# Mutations in a minibinder against MraZ

The starting design is an 87-residue minibinder that lies against its target mainly through its second and third helices. The target is the transcriptional regulator MraZ from Alphaproteobacteria. Every structure and binding outcome here comes from computation rather than experiment.

Target sequence: MFLSSVTNKVDAKGRVSVPADFRNVVAGSGFDGIVVWPSFDGQYLEGGGMALMEEYQRSLDALDYYDEGRIAMQRAIFAASRPLQFDTGGRISLPKDLHDYAGLNGHVTFVGLGRRFEIWSPAAHEAKAEQMRKLAREHRHRLRPAGAASVSGGEGA

Starting design: DEEDNLPPDTEPAKKVVKKQLKTIDKLLKIFEKKLKKAEKDGDEKKAEKADDLVDALEQLESVLKKNGSKEERKFARWQLKFIAQEQ

Folding the sequences together gives this model.
């Protein structure tokens, strides 16, 4: 699984190290790299391994034949994506259009989200992370065990 | 598709990769011509789109030339289908 957040510097040749834990997730998958595309939900990049792309293919193929959104999502994800190979040092070269889409400037933040990850400018990620922390607090109760109704006193602080 | 499941480094798998590389070459010529036309016309939006597609095709070409694994050929089949629709 893709886990944790790591901020890495873009080197003088425009390459950035992909976190070792992320490289381990895709190791042995038949493609020595990651697949990355511009998010249609904001100014950041989304990515994963080839296994994720096959999963998305299966999910989209399971949609109703007449679903108008099916081809739109296929184009947004598959046509816009880039398979970025690791070099010998575990780095990728991020294409200029993806770099510009995410507003990247010298540093990038990788954010592991389980079966996928995101790539952000550090400033945009920090601003979004604050917003998401507030929202997560509002939904914290959804993580409680089923018998936890008595837990309202258990937070005790 | 049976072509997706061909063992790597077999002659049938190499034929699939060769066909995909020929398709990439044809699409590159089309979109490079569109890029030049859009630049001449001053249409920045069309020029940017054509340039992005050229870059995507060059990246895919690099991937296929290095190894051409089952997973890479499957991805190429999907991506080439959708890039071709932008002609």

Along binder helix 2, Asp52, Ala56, Gln59, Ser62 and Val63 follow the target strand running from Arg82 to Gln85. On helix 3, Phe75 sits among the target's Val35, Met50, Met53 and Pro83, while Trp78 and Phe82 rest on target helices. The start serves as the current lead until a variant outranks it, and only then are that variant's mutations carried forward.

Trial 1. Status of V63T: predicted affinity is greatly diminished versus the current lead. Binder Val63 lies against the target's Phe31, Pro83 and Gln85, and with threonine the binder cannot be placed reliably. The two side chains are nearly the same size, so the likely problem is a hydroxyl in a largely nonpolar site.

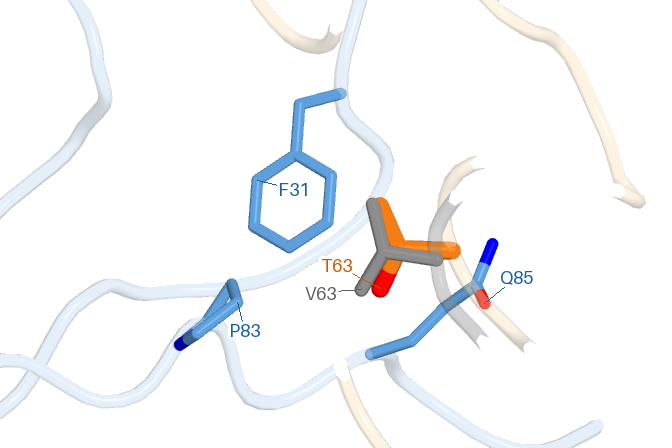
V63T, with the old side chain in gray, the new one in orange, and target Phe31, Pro83 and Gln85 in blue. In every panel, a dashed line is a polar contact in that particular model; the text follows the consensus of the predictions, so the two can differ.

Trial 2. Under Q59M and F82Y, predicted affinity for the target goes up. Binder Met59 loses glutamine's hydrogen bond to the backbone of target Pro83 and lies along Arg82, Leu84 and Pro95. Binder Tyr82 keeps the ring against target Gln74 and Phe78 and adds a hydrogen bond to Gln57. This trial cannot divide the credit, and both mutations enter the current lead.

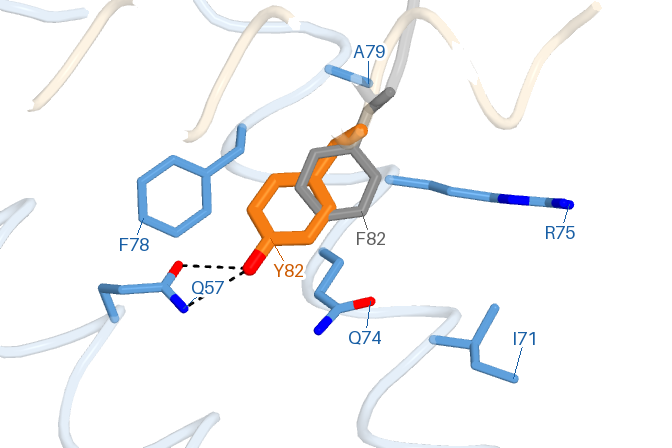
F82Y with nearby target residues, including Gln57, Gln74 and Phe78.

Trial 3. Given V54I, the model would expect binding that is essentially unaltered. Neither side chain at this helix 2 position makes lasting contact with the target. A salt bridge appears between binder Asp55 and target Arg82 without evident benefit, and Val54 stays.

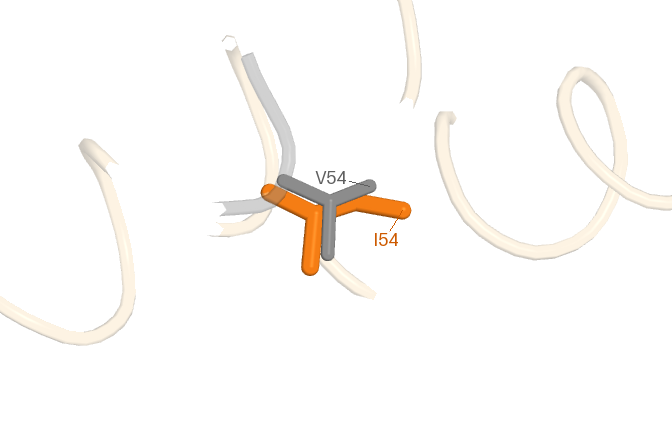
V54I, with no target residue near enough to draw.

Trial 4. Status of D52G: predicted affinity is improved over the current lead. Binder Asp52 holds a negative charge close to target Asp97; glycine removes it while preserving the backbone hydrogen bond to target Arg82. Binder Tyr82 also gains contact with target Ala79, and binder Asp55 forms its salt bridge to Arg82. Since that bridge brings no gain in trial 3, relief of repulsion is the likelier explanation. Gly52 is carried forward.

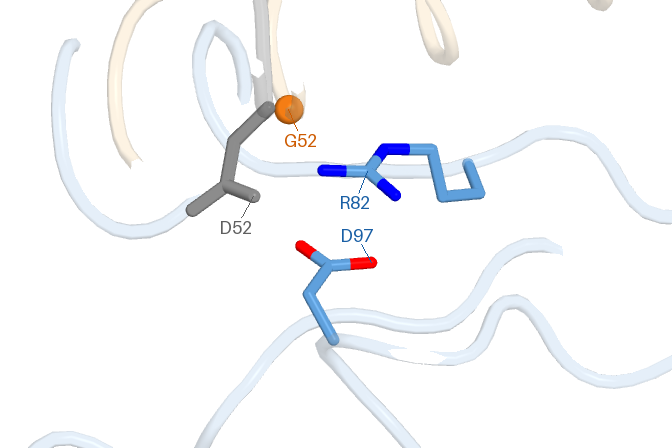
D52G beside target Arg82 and Asp97.

Trial 5. Under F75H, predicted affinity goes down sharply. Binder Phe75 fills the hydrophobic patch of target Val35, Met50, Met53 and Pro83, and the histidine variant has no dependable bound arrangement. A smaller, polar ring probably suits these neighbours poorly.

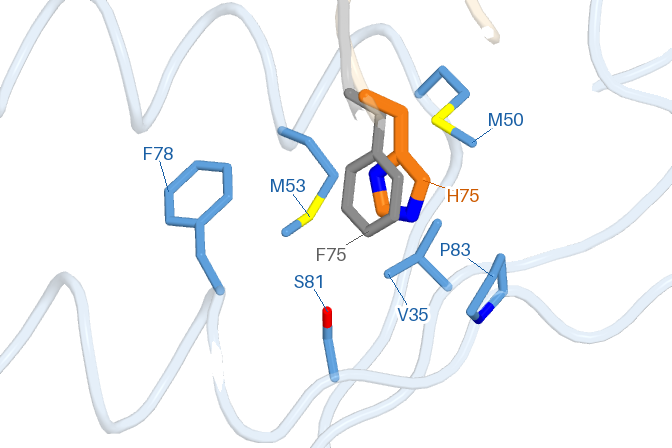
F75H laid onto the current lead's pose, among target residues including Val35, Met50, Met53 and Pro83.

Trial 6. Given V63L and E72W, the model would expect much weaker binding. Binder Leu63 retains target Pro83 but loses Phe31 and Gln85. Binder Trp72 keeps glutamate's contact with target Phe31, reaches Gly33 and Pro83, and hydrogen-bonds to Asp32. Meanwhile, binder Ser69 and Glu71 part from target Gly30 and Ser29, respectively. The added bulk may disturb the fit against this loop, though neither mutation can be blamed alone.

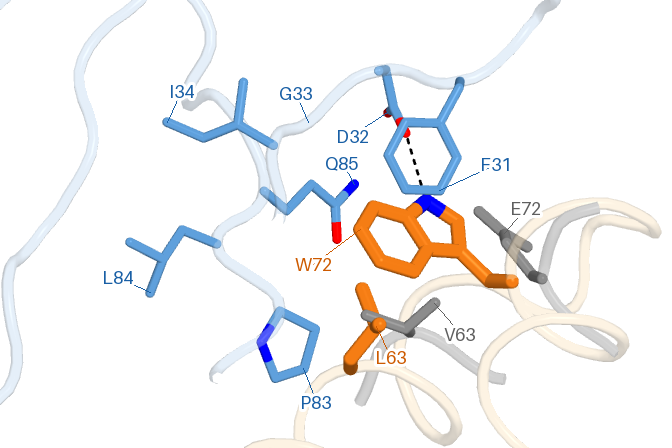
V63L and E72W near target Phe31, Asp32, Gly33, Pro83 and Gln85.

Trial 7. Status of Y82F: modelled affinity is diminished versus the current lead. Binder Tyr82 by now hydrogen-bonds to target Gln57 and Gln74. Phenylalanine still touches Gln74, Phe78 and Ala79, but loses those bonds and all contact with Gln57. This reversal isolates the hydroxyl and suggests that its polar contacts are useful, so Tyr82 stays.

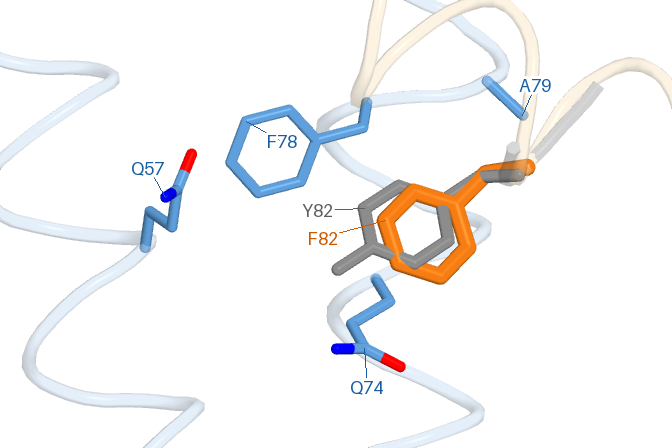
Y82F with target Gln57, Gln74, Phe78 and Ala79.

Trial 8. Under W78Q, computed affinity falls steeply. Binder Trp78 covers target Glu54, Gln57 and Phe78, whereas the glutamine variant yields no trustworthy complex. A flexible amide presumably cannot replace the broad, flat surface of the indole.

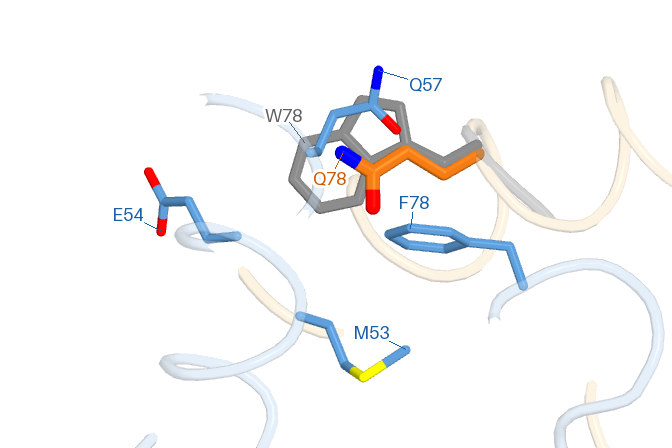
W78Q superimposed on the current lead's pose, with target Met53, Glu54, Gln57 and Phe78.

Trial 9. Given G52N and V63D, the model would expect binding that is severely diminished. The binder's placement becomes uncertain, so the fate of its backbone bond to target Arg82 is unknown. Burying a charge against target Phe31 and Pro83 is a plausible cause, consistent with trial 1, but the asparagine's effect cannot be separated.

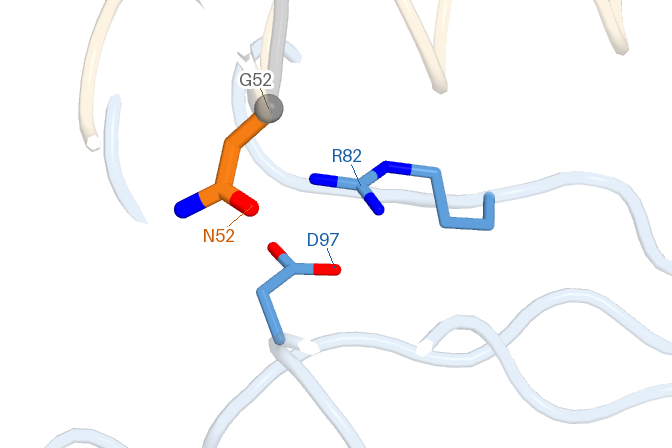
G52N laid onto the current lead's pose, beside target Arg82 and Asp97.

Trial 10. Status of V63A with K74T: predicted affinity is far below that of the current lead. No reliable complex emerges. Alanine would offer less surface than valine to target Phe31 and Pro83, and threonine cannot reproduce binder Lys74's salt bridge to target Glu54. Either loss, or both, could be responsible.

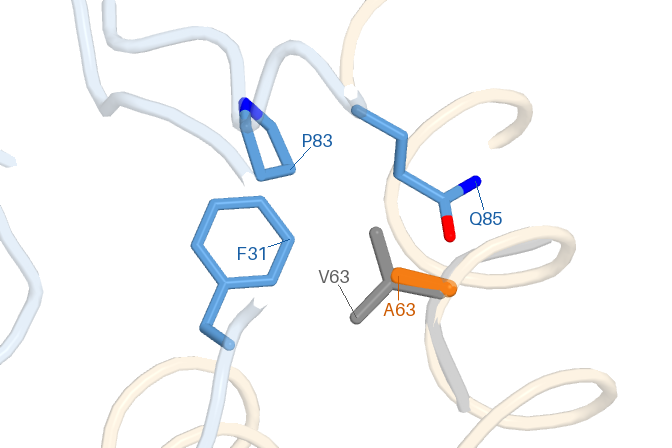
V63A overlaid on the current lead's pose, with target Phe31, Pro83 and Gln85.

Trial 11. Under Q79F and Y82T, expected affinity drops heavily. In the current lead, binder Gln79 hydrogen-bonds to the backbone of target Phe78 and Ser81 and to the Ser81 side chain. Phenylalanine cannot do this, and threonine is probably too short to span target Gln57 and Gln74 as tyrosine does. The variant has no well-defined binding mode, and the two effects remain entangled.

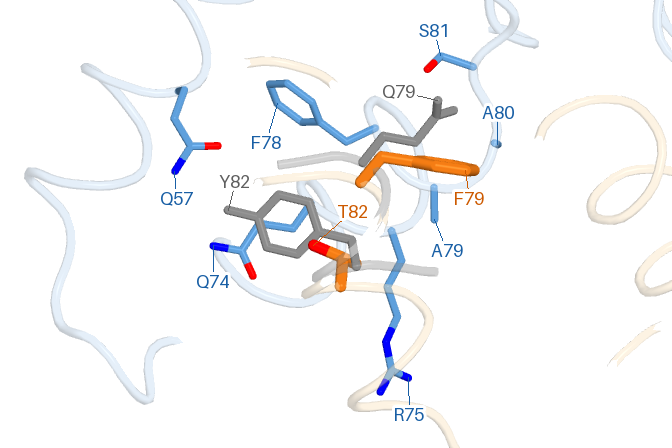
Q79F and Y82T laid onto the current lead's pose, near target Gln57, Gln74, Phe78 and Ser81.

Trial 12. Given V63Y and E72R, the model would expect far poorer binding. Binder Val63 and Glu72 both touch target Phe31, and with their replacements the binder cannot be positioned with confidence. Crowding is one possible reason, and the charge reversal at binder position 72 is another.

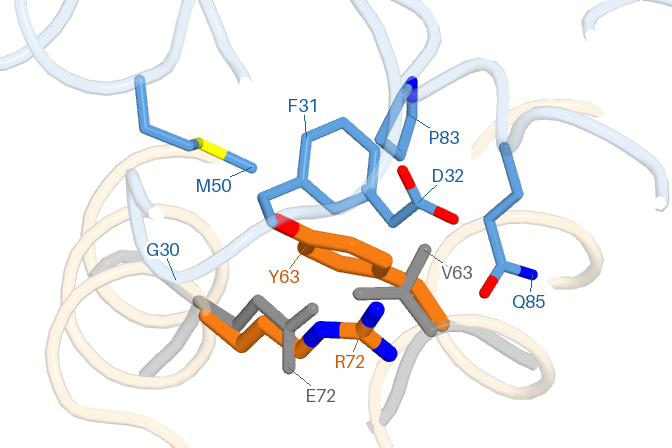
V63Y and E72R superimposed on the current lead's pose, near target Phe31, Asp32, Pro83 and Gln85.

Trial 13. Status of E71A with E72Y: computed affinity is greatly reduced from the current lead. Binder Glu71 rests on target Ser29 and Met50, whereas Ala71 touches Phe31, as does binder Tyr72. Farther away, binder Ser62 and Val63 let go of target Gln85, and binder Tyr82 loses its hydrogen bond to target Gln74. Such scattered losses suggest that the pair shifts how the binder sits.

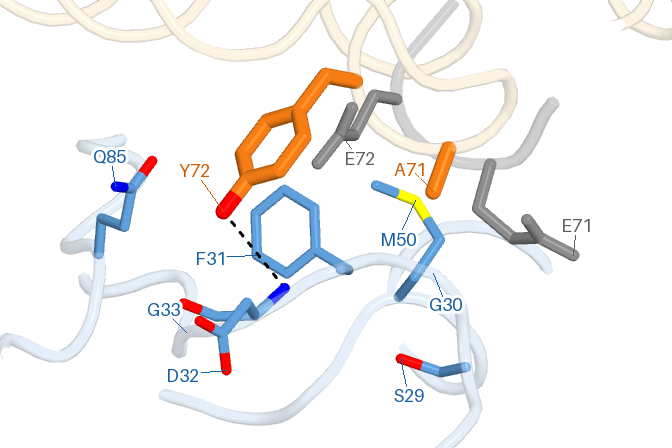
E71A and E72Y with target residues including Ser29, Phe31, Met50 and Gln85.

Trial 14. Under M59Q, predicted affinity goes up. The restored binder Gln59 lies along target Arg82, Pro83 and Leu84, as methionine does, but gives up Pro95, which binder Asp55 now touches. These small changes do not clearly explain the gain. Together with trial 7, the result points to F82Y as the helpful half of trial 2. Gln59 joins the current lead.

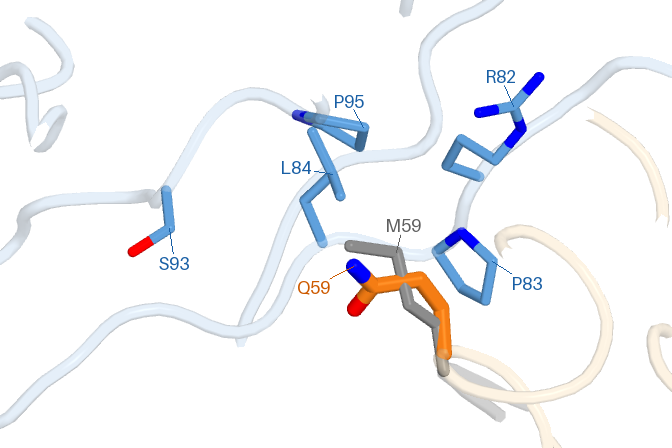
M59Q alongside target Arg82, Pro83, Leu84, Ser93 and Pro95.

Trial 15. Given E86Y, the model would expect binding that is about unchanged. Binder Tyr86 still touches target Arg75 but loses glutamate's salt bridge to it. The binder's own Gln85 gains a hydrogen bond to that arginine, which may compensate. Glu86 stays.

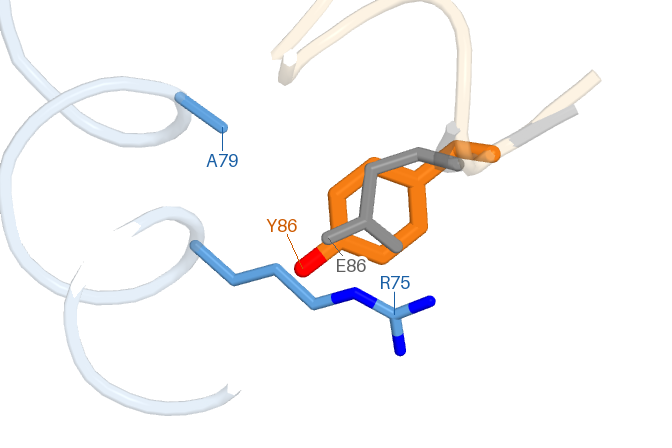
E86Y next to target Arg75 and Ala79.

The best design overall is the variant from trial 14. It differs from the start only by D52G and F82Y, has a confidently modelled interface, and is predicted to bind far better.

Final design: DEEDNLPPDTEPAKKVVKKQLKTIDKLLKIFEKKLKKAEKDGDEKKAEKADGLVDALEQLESVLKKNGSKEERKFARWQLKYIAQEQ

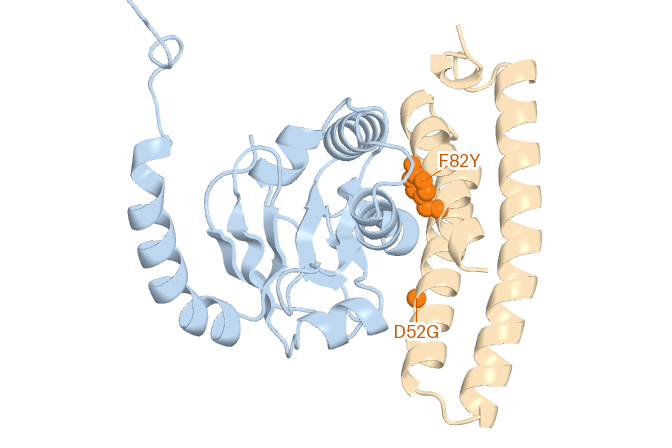
The whole final complex, with the target in pale blue, the binder in pale orange, and the positions changed by D52G and F82Y as orange spheres.

Against MraZ, the predictions favor a closely fitted hydrophobic centre: binder Val63 against target Phe31 and Pro83, binder Phe75 on the patch around target Val35, Met50 and Met53, and the large ring of binder Trp78 over target Gln57 and Phe78. A more polar replacement at any of these positions is enough for a large predicted loss.

Around that centre, they favor a tyrosine at binder position 82 that can hydrogen-bond to target Gln57 and Gln74, glycine over aspartate at binder position 52 near target Asp97, and glutamine over methionine at binder position 59. The hydrogen bonds of binder Gln79 and the salt bridge of binder Lys74 look worth keeping, although each is altered only alongside another mutation. Binder positions 54 and 86 tolerate the substitutions tried. The predictions disfavor every replacement tried for binder Val63 and every variant with a bulky residue at binder position 72, with the caution that most of this evidence comes from paired mutations.